Mutating a nanobody against the N-terminal domain of DsbD

The starting design is a 121-residue nanobody set against a largely loop-built face of its target, the N-terminal domain of a thiol:disulfide interchange protein DsbD from Sphingobacteriales. The structures and all effects on binding are a model's predictions, not measurements. Residues are numbered sequentially along each chain, without an antibody numbering scheme.

Target sequence: MSDVVIWGFSTNKIGDKTYEVHFTPVVQSPWHIYSQTSPEGGALPTSISFNKNPLAVIDGNPKEVGKIVSKYEDVFGVTVKYFDGKADFVQTVKVRSNVKTNISGSIEFMICNDEECLPPQTVSFNIPLQ

Starting nanobody: QVQLQESGGGLVQPGGSLRLSCAASGRTDSTYGMSWFRQAPGKEREFVATAYWSSTRTFYADSVQGRFTVSRDNAKNTVYLQMNSLKPEDTAVYYCAIFRGPLGSRGLIYWGQGTQVTVSS

Computed backbone of the complex, before any changes:
């Protein structure tokens, strides 16, 4: 059950004191994961939360990379959004100095196929910025 | 098989409050939470609120946001709907529902029998 989705974490330094952090869910077909901006009513949108770190500033919200499918869910009167295939959530992080530090937090998400959804899941992360 | 039993409906004056309960028995392993719906006379059934078993997130229809609060008691397999500042427009039969699959698709759906809420002076 937990092996339907495996989260990968990686970082790229993209400038002076600036990193991109990648949150990459590897989701088994035919399951899919929801966009952070998907309206709710049943399936939870993906939510990435960061613990406070005085050495690191979370710059804006994570950007989404991947193919979005929009589907109207008439029972709730909303159009949900989920990824077809690969997804990547990319967060810009700025550090206050050139010391080693980490970002940590959690990801809450749901995964569904055409017949069922697994209950909401939460994974923790602790990602070094190098 | 899941059975759902709503309770707590009744007649209340505008501005009043009611608390609905939905108790689940025989709950299936793959359910992820409960939702409240309502159906006013001559209208389609509409979404009201959702609570999840394993998340603190809750969601509300725009028409009830700020007035209604959904909560749960996992030990009793029960979800509550606290309805405050009630308006005549809130008059409806209120249903709880439980979903297994994707919303609005072929997912398995269980409904309660409904409880009447009437807001009238």
């Amino acid at each position: 059950m937990s092996d339907v989705v495996i989260w990968g974490f990686s970082t790229n330094k993209i400038g002076d004191k600036t990193y991109e952090v990648h949150f990459t869910p590897v989701v088994q077909s035919p399951w899919h994961i929801y966009s952070q901006t998907s309206p709710e009513g049943g399936a939870l949108p993906t939510s990435i939360s960061f613990n406070k770190n005085p050495l690191a500033v979370i710059d804006g919200n994570p950007k989404e990379v991947g193919k979005i499918v929009s589907k109207y869910e008439d029972v709730f009167g909303v159009t949900v959004k989920y990824f077809d295939g690969k997804a990547d959530f990319v967060q810009t992080v700025k550090v206050r100095s050139n010391v080693k530090t980490n970002i940590s937090g959690s990801i809450e998400f749901m995964i569904c196929n055409d017949e069922e959804c697994l209950p909401p899941q939460t994974v923790s992360f602790n990602i070094p910025l190098q | 098989q899941v059975q759902l039993q709503e309770s707590g409906g009744g007649l209340v004056q505008p501005g009043g409050s009611l608390r609905l309960s939905c108790a689940a028995s025989g709950r299936t392993d793959s359910t992820y939470g409960m939702s409240w719906f309502r159906q006013a006379p001559g209208k389609e059934r509409e979404f009201v609120a959702t609570a999840y078993w394993s998340s603190t997130r809750t969601f509300y229809a725009d028409s009830v946001q700020g007035r209604f609060t959904v909560s749960r008691d996992n030990a009793k397999n029960t979800v509550y709907l606290q309805m405050n500042s009630l308006k005549p427009e809130d008059t409806a039969v209120y249903y709880c529902a439980i979903f297994r699959g994707p919303l609005g698709s072929r997912g398995l759906i269980y409904w309660g029998q409904g409880t009447q809420v009437t807001v009238s002076s």

The binder's CDR2 lies across target residues E40 to P45 and reaches E108 and P120. In CDR1, Y32 rests on target M110 and C117. Framework residues F37 and F47 join F99 and L103 of CDR3 around target F76, while R100 forms a backbone hydrogen bond with target C117. Mutations always refer to the binder, and each mutant is made from and compared with the current lead, the best design up to that point.

The first mutant carries F59->S and L103->N, and its predicted affinity increases relative to the starting design. In CDR2, F59 lies against target E40 and L44, whereas the smaller serine meets E40 and G41 and hydrogen-bonds to the G41 backbone. In CDR3, L103 packs against target G42, E73 and F76, while asparagine only grazes K71, E73 and D114. Nearby, binder P102 shifts toward target C112 and C117. Polar side chains may suit these charged surroundings, although the mutations cannot be credited separately. This mutant becomes the current lead.

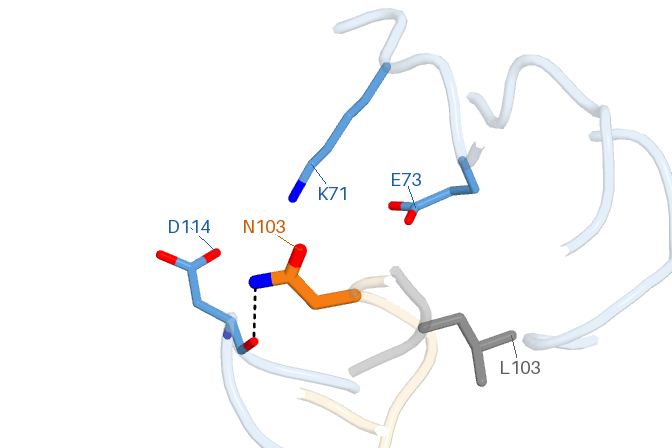
L103->N near target K71, E73 and D114, with the old binder laid onto the new pose; the old side chain is gray, the new one orange and the target's residues blue. Only one of the repeated predictions is pictured each time, with dashes for its possible hydrogen bonds; only those that persist from model to model count as bonds in the text.

With T31->Y and F99->L applied, binding is presumably enhanced. Position 31 in CDR1 only brushes target P119 as either residue. In CDR3, leucine keeps the phenylalanine's contact with target F76 but gives up V75. The gains appear elsewhere, as binder Y32, P102 and N103 settle against target P119, E116 and E73, respectively, so the benefit may lie in how the loops seat. Both mutations are carried forward.

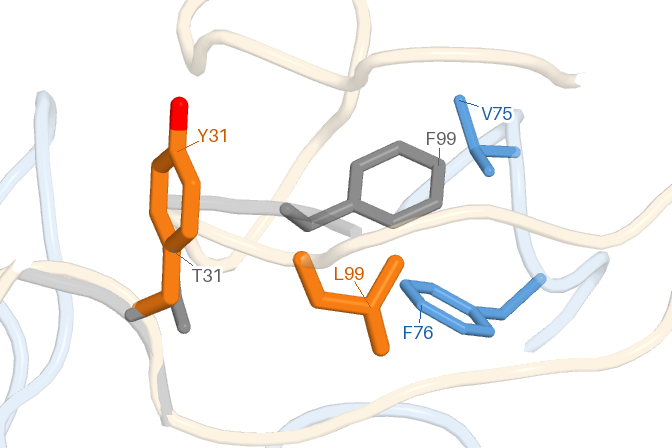
F99->L and T31->Y, shown with target V75 and F76.

For this binder, the CDR3 pair R106->K and L108->P is predicted to be binding-neutral. R106 lies against target D114 but also near the like-charged K71; lysine keeps the charge and scarcely reaches D114. Position 108 has no steady contact either way. Binder R100 and N103 lose packing on target E116 and E73 at no evident net cost, and the current lead stands.

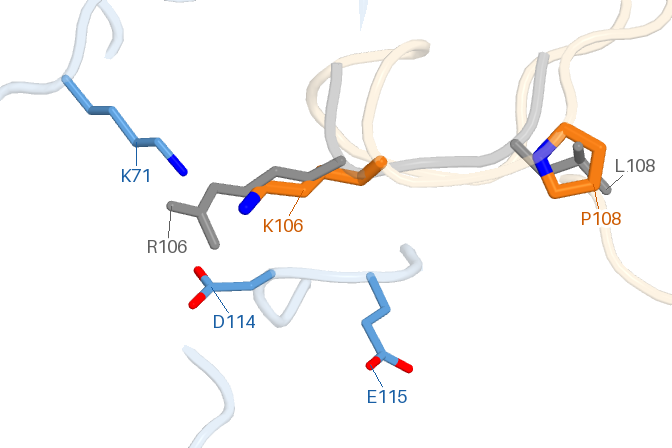
R106->K and L108->P, shown with target K71, D114 and E115.

The mutant with S54->F and R57->I, both in CDR2, has a sharply decreased predicted affinity and no reliable pose. In the current lead, S54 hydrogen-bonds to the backbone of target P120. R57 lies along target L44, hydrogen-bonds to the P45 backbone and forms a salt bridge with E108. Neither hydrophobic replacement can supply these polar interactions, which plausibly explains the loss.

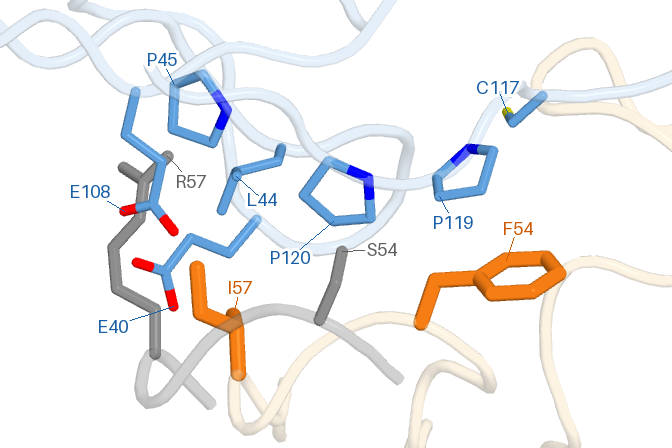
S54->F and R57->I, shown with target residues including L44, P45, E108 and P120.

With Y52->F and R57->G applied, modelled binding is greatly reduced, and the binder cannot be placed with confidence. Y52 of CDR2 packs among target G42, L44, M110 and P120 and hydrogen-bonds to the backbone of G41 and G42. Phenylalanine keeps the ring without its hydroxyl, and glycine removes the arginine side chain altogether. Either loss could be responsible.

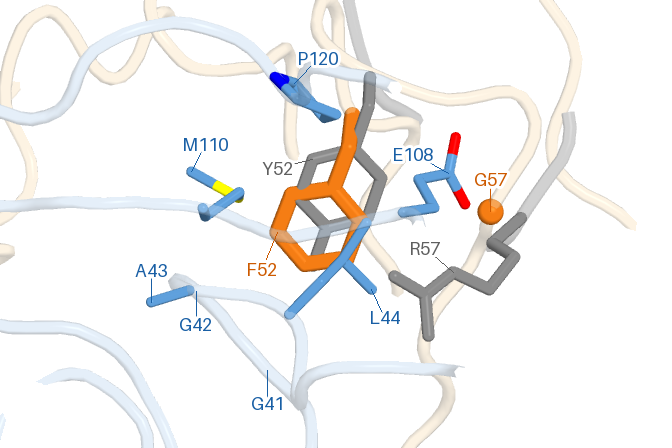
Y52->F and R57->G, laid onto the earlier design's pose, with target residues including G41, G42, L44 and E108.

Combining S54->I with S59->H is expected to hinder binding severely. Isoleucine trades the serine's hydrogen bond to target P120 for packing on P119, which binder Y32 no longer touches. Histidine stays against target E40 and G41 and adds a hydrogen bond to the E40 backbone. The new contacts apparently fail to compensate, perhaps because both sites favor small residues.

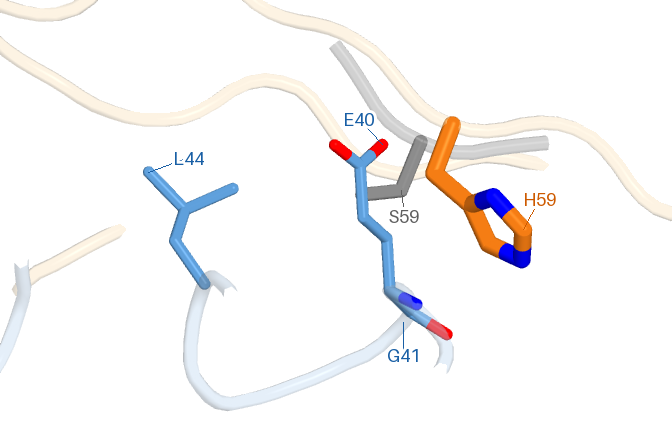
S59->H beside target E40, G41 and L44.

For the mutant with R57->G and N103->I, predicted affinity falls far below that of the current lead, and no dependable pose emerges. Beyond losing the arginine's salt bridge, it replaces an amide that now hydrogen-bonds to target E73 with a hydrocarbon. CDR2 and CDR3 thus each lose a partner for an acidic target residue, a likely cause of the drop.

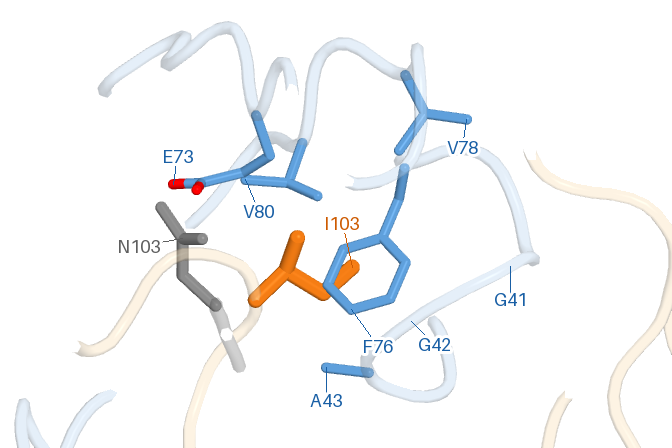
N103->I, shown with target residues including G42, E73 and F76.

With R57->E and P102->E applied, binding is presumably much weaker, and the pose is unresolved. The first mutation puts a negative charge where arginine pairs with target E108. The second puts another where the CDR3 proline rests on target C112, E116 and C117. Repulsion from this acidic surface is a reasonable explanation, though losing the proline's rigidity could also matter.

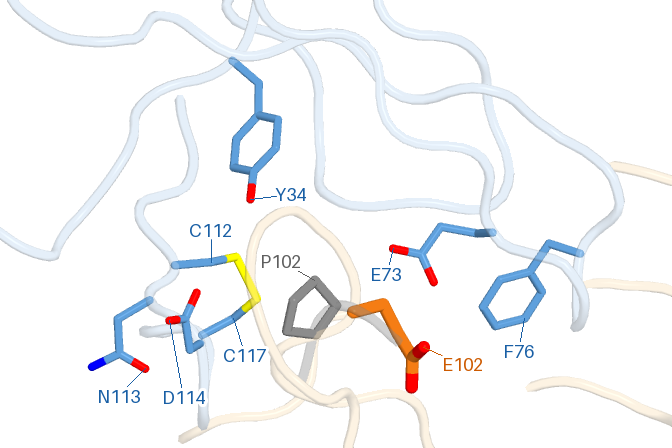
P102->E, shown with target residues including C112, N113, D114 and C117.

Pairing L108->P with I109->A in CDR3 is predicted to help binding. Position 108 remains without a steady contact, and alanine loses the isoleucine's faint touch on target V75. Binder R57 keeps its salt bridge to target E108 but no longer packs against it. These changes do not explain the gain, which may come from the loop's conformation. The mutant becomes the current lead, in which N103 hydrogen-bonds to target D74 and the V75 backbone, and R106 forms a salt bridge with D74.

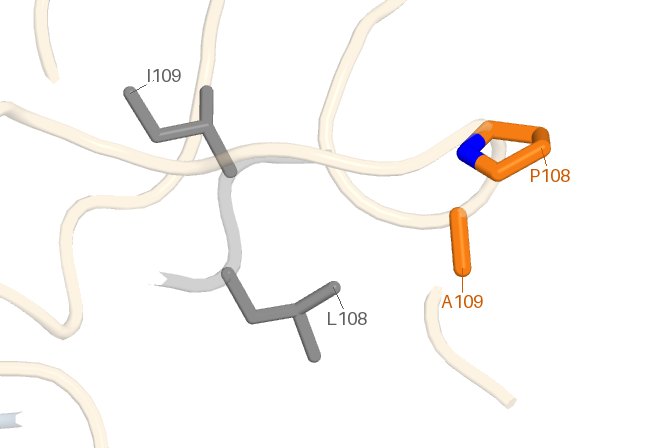
L108->P and I109->A, with the old binder laid onto the new pose and no target residue close enough to be drawn.

The mutant with Y52->H and L99->F shows a steep decrease in computed affinity and has no trustworthy pose. Histidine is shorter than tyrosine and probably cannot bridge the target's glycine backbone and the hydrophobic surface of L44 and M110. Since F99, beside target F76, is compatible with a pose in the starting design, suspicion falls mainly on position 52.

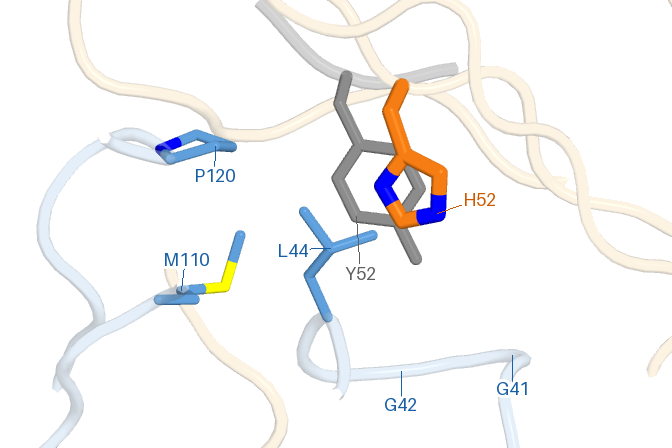
Y52->H among target G41, G42, L44, M110 and P120.

With Y32->K and S59->H applied, predicted binding is strongly reduced. Lysine keeps the tyrosine's contacts with target G42, M110 and C117 and hydrogen-bonds to the G42 backbone, but loses P119. Histidine hydrogen-bonds to target E40 while leaving G41. Binder F47 and T50 also lose G41, and F37 loses target F76, suggesting that the added hydrogen bonds come at the expense of the overall fit.

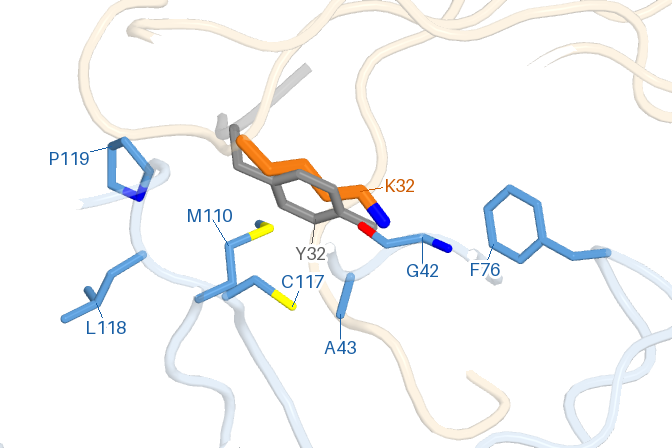
Y32->K, shown with target residues including G42, M110, C117 and P119.

The pair Y32->L and Y52->W is expected to hinder binding. Leucine retains only target P119 from the patch that Y32 covers. Tryptophan still packs on target L44, M110 and P120, but without the tyrosine's hydrogen bonds to G41 and G42. Binder T50 and S54 lose their hydrogen bonds too, and a new one from binder Y60 to target E40 seems insufficient in exchange.

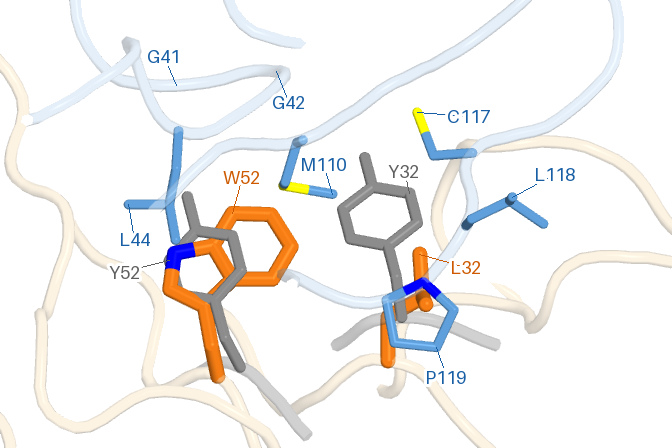
Y32->L and Y52->W, shown with target residues including G42, L44, M110 and P119.

In the mutant with Y31->V and S54->Y, predicted affinity is greatly decreased, and the binder's placement is uncertain. Y31 has only marginal contact with target P119, whereas S54 hydrogen-bonds to the P120 backbone. Crowding by a ring at position 54 would agree with the phenylalanine mutant, although an indirect role for Y31 cannot be excluded.

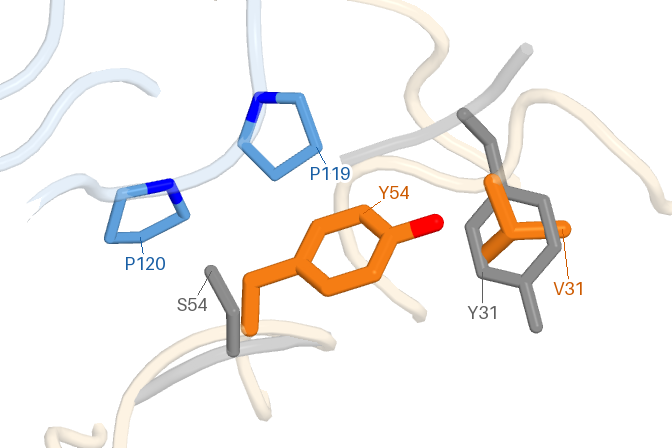
Y31->V and S54->Y, laid onto the earlier design's pose, near target P119 and P120.

With S54->G and N103->L applied, binding is presumably reduced. Glycine hardly touches target P120 and makes no hydrogen bond there. Leucine, the original residue at 103, leans on target D114 and abandons the asparagine's contacts with E73, D74 and V75. The lost polar interactions probably outweigh new packing by binder R57 and P108 on target E108 and V75.

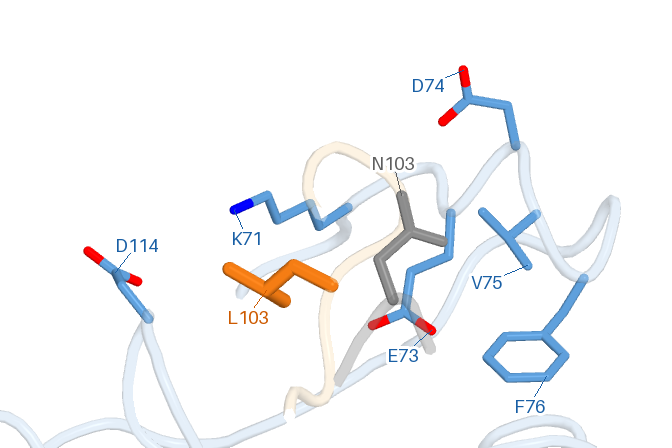
N103->L, shown with target residues including E73, D74, V75 and D114.

For this binder, Y52->A with R106->N is predicted to hinder binding heavily. Alanine loses all the tyrosine's contacts and touches target F76 instead, while asparagine exchanges the salt bridge to target D74 for a hydrogen bond to E115. The whole pose shifts, taking binder Y32 from target M110, C117 and P119 over to E73 and V75. This suggests that Y52, perhaps with R106, holds the binder in register.

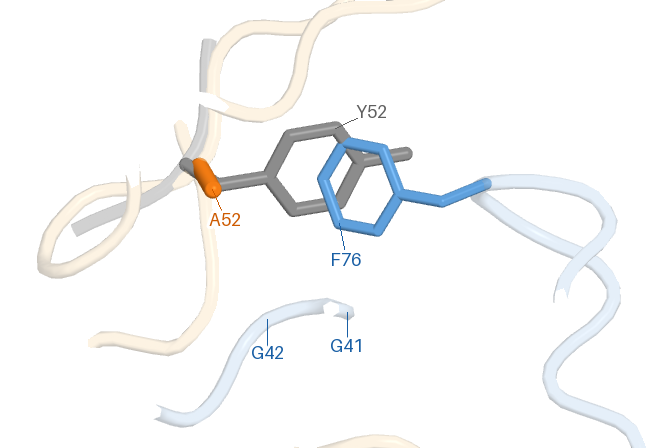
Y52->A near target G41, G42 and F76, with the old binder laid onto the new pose.

The mutant with Y52->F and T58->L has a much lower predicted affinity than the current lead. Position 58 in CDR2 only skims target E40 as either residue. Phenylalanine preserves packing on target L44, M110 and P120 but lacks the hydrogen bonds to G41 and G42, and binder P102 and N103 lose some packing as well. With R57 intact this time, the tyrosine hydroxyl appears important, though the mutation at 58 may contribute.

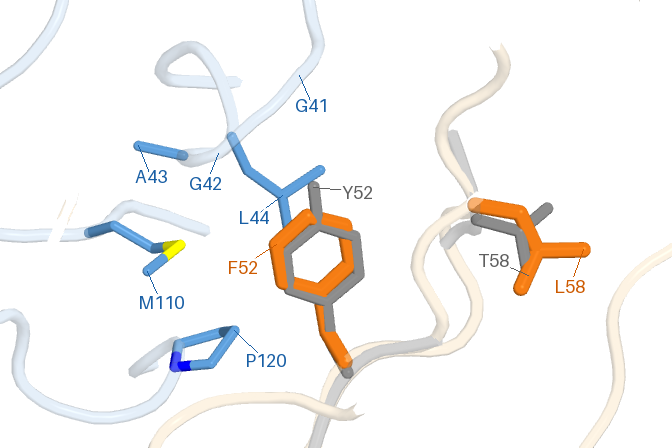
Y52->F and T58->L, shown with target residues including G41, G42, L44 and M110.

With S54->G and S59->Y applied, modelled binding is greatly reduced. Glycine again gives up the hydrogen bond to target P120. Tyrosine touches target E40 and G41 as serine does, but binder F47 loses its packing on G41 and Y52 its hydrogen bond to that residue. A bulky side chain at 59 may disturb the fit around this glycine loop.

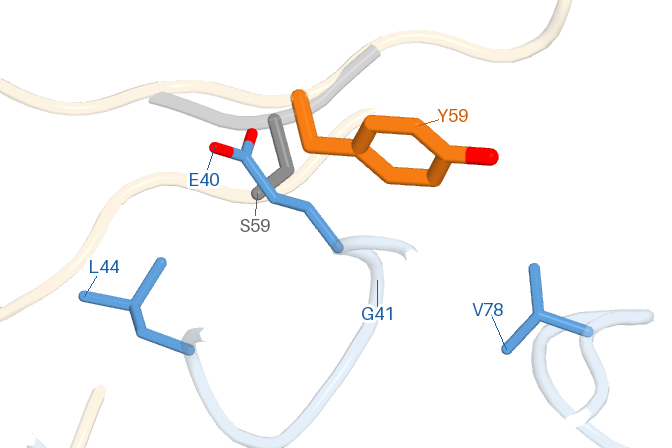
S59->Y beside target E40, G41, L44 and V78.

The best design overall carries T31->Y, F59->S, F99->L, L103->N, L108->P and I109->A. Its modelled interface is confident, and it is predicted to bind far better than the starting design.

Final nanobody: QVQLQESGGGLVQPGGSLRLSCAASGRTDSYYGMSWFRQAPGKEREFVATAYWSSTRTSYADSVQGRFTVSRDNAKNTVYLQMNSLKPEDTAVYYCAILRGPNGSRGPAYWGQGTQVTVSS

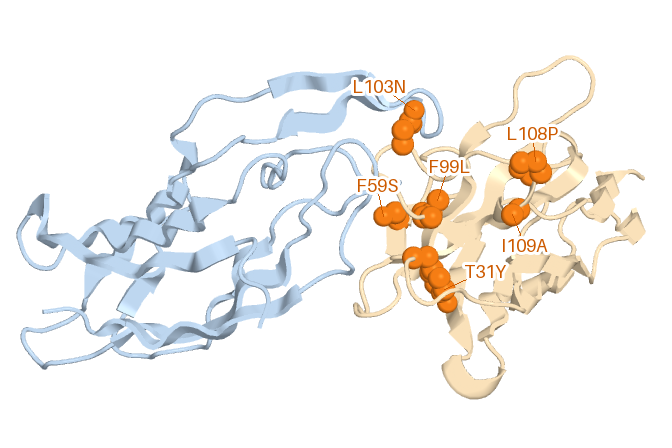
The whole final complex, with the target pale blue, the binder pale orange and the side chains that differ from the start as orange spheres.

Because every mutant combines two mutations, the preferences of single positions remain inferences. The predictions favor a CDR2 with tyrosine at 52, packing on target L44 and M110 while bonding to the G41 and G42 backbone, and arginine at 57, pairing with target E108. They favor small, polar serines at 54 and 59, against target P120 and the E40 loop. Hydrophobic contact comes from binder Y32 over target M110, C117 and P119, and from F37, F47 and L99 around target F76. In CDR3, the favored arrangement has P102 against the target's cysteines, the R100 backbone bonded to C117, and N103 and R106 offering an amide and a positive charge to the acidic loop at target D74. The predictions argue against replacing Y32 or Y52, even with another aromatic at 52, and against removing R57. They also disfavor glycine at 54, bulk at 54 or 59, a hydrophobic residue at 103, and negative charge facing the target's acidic residues.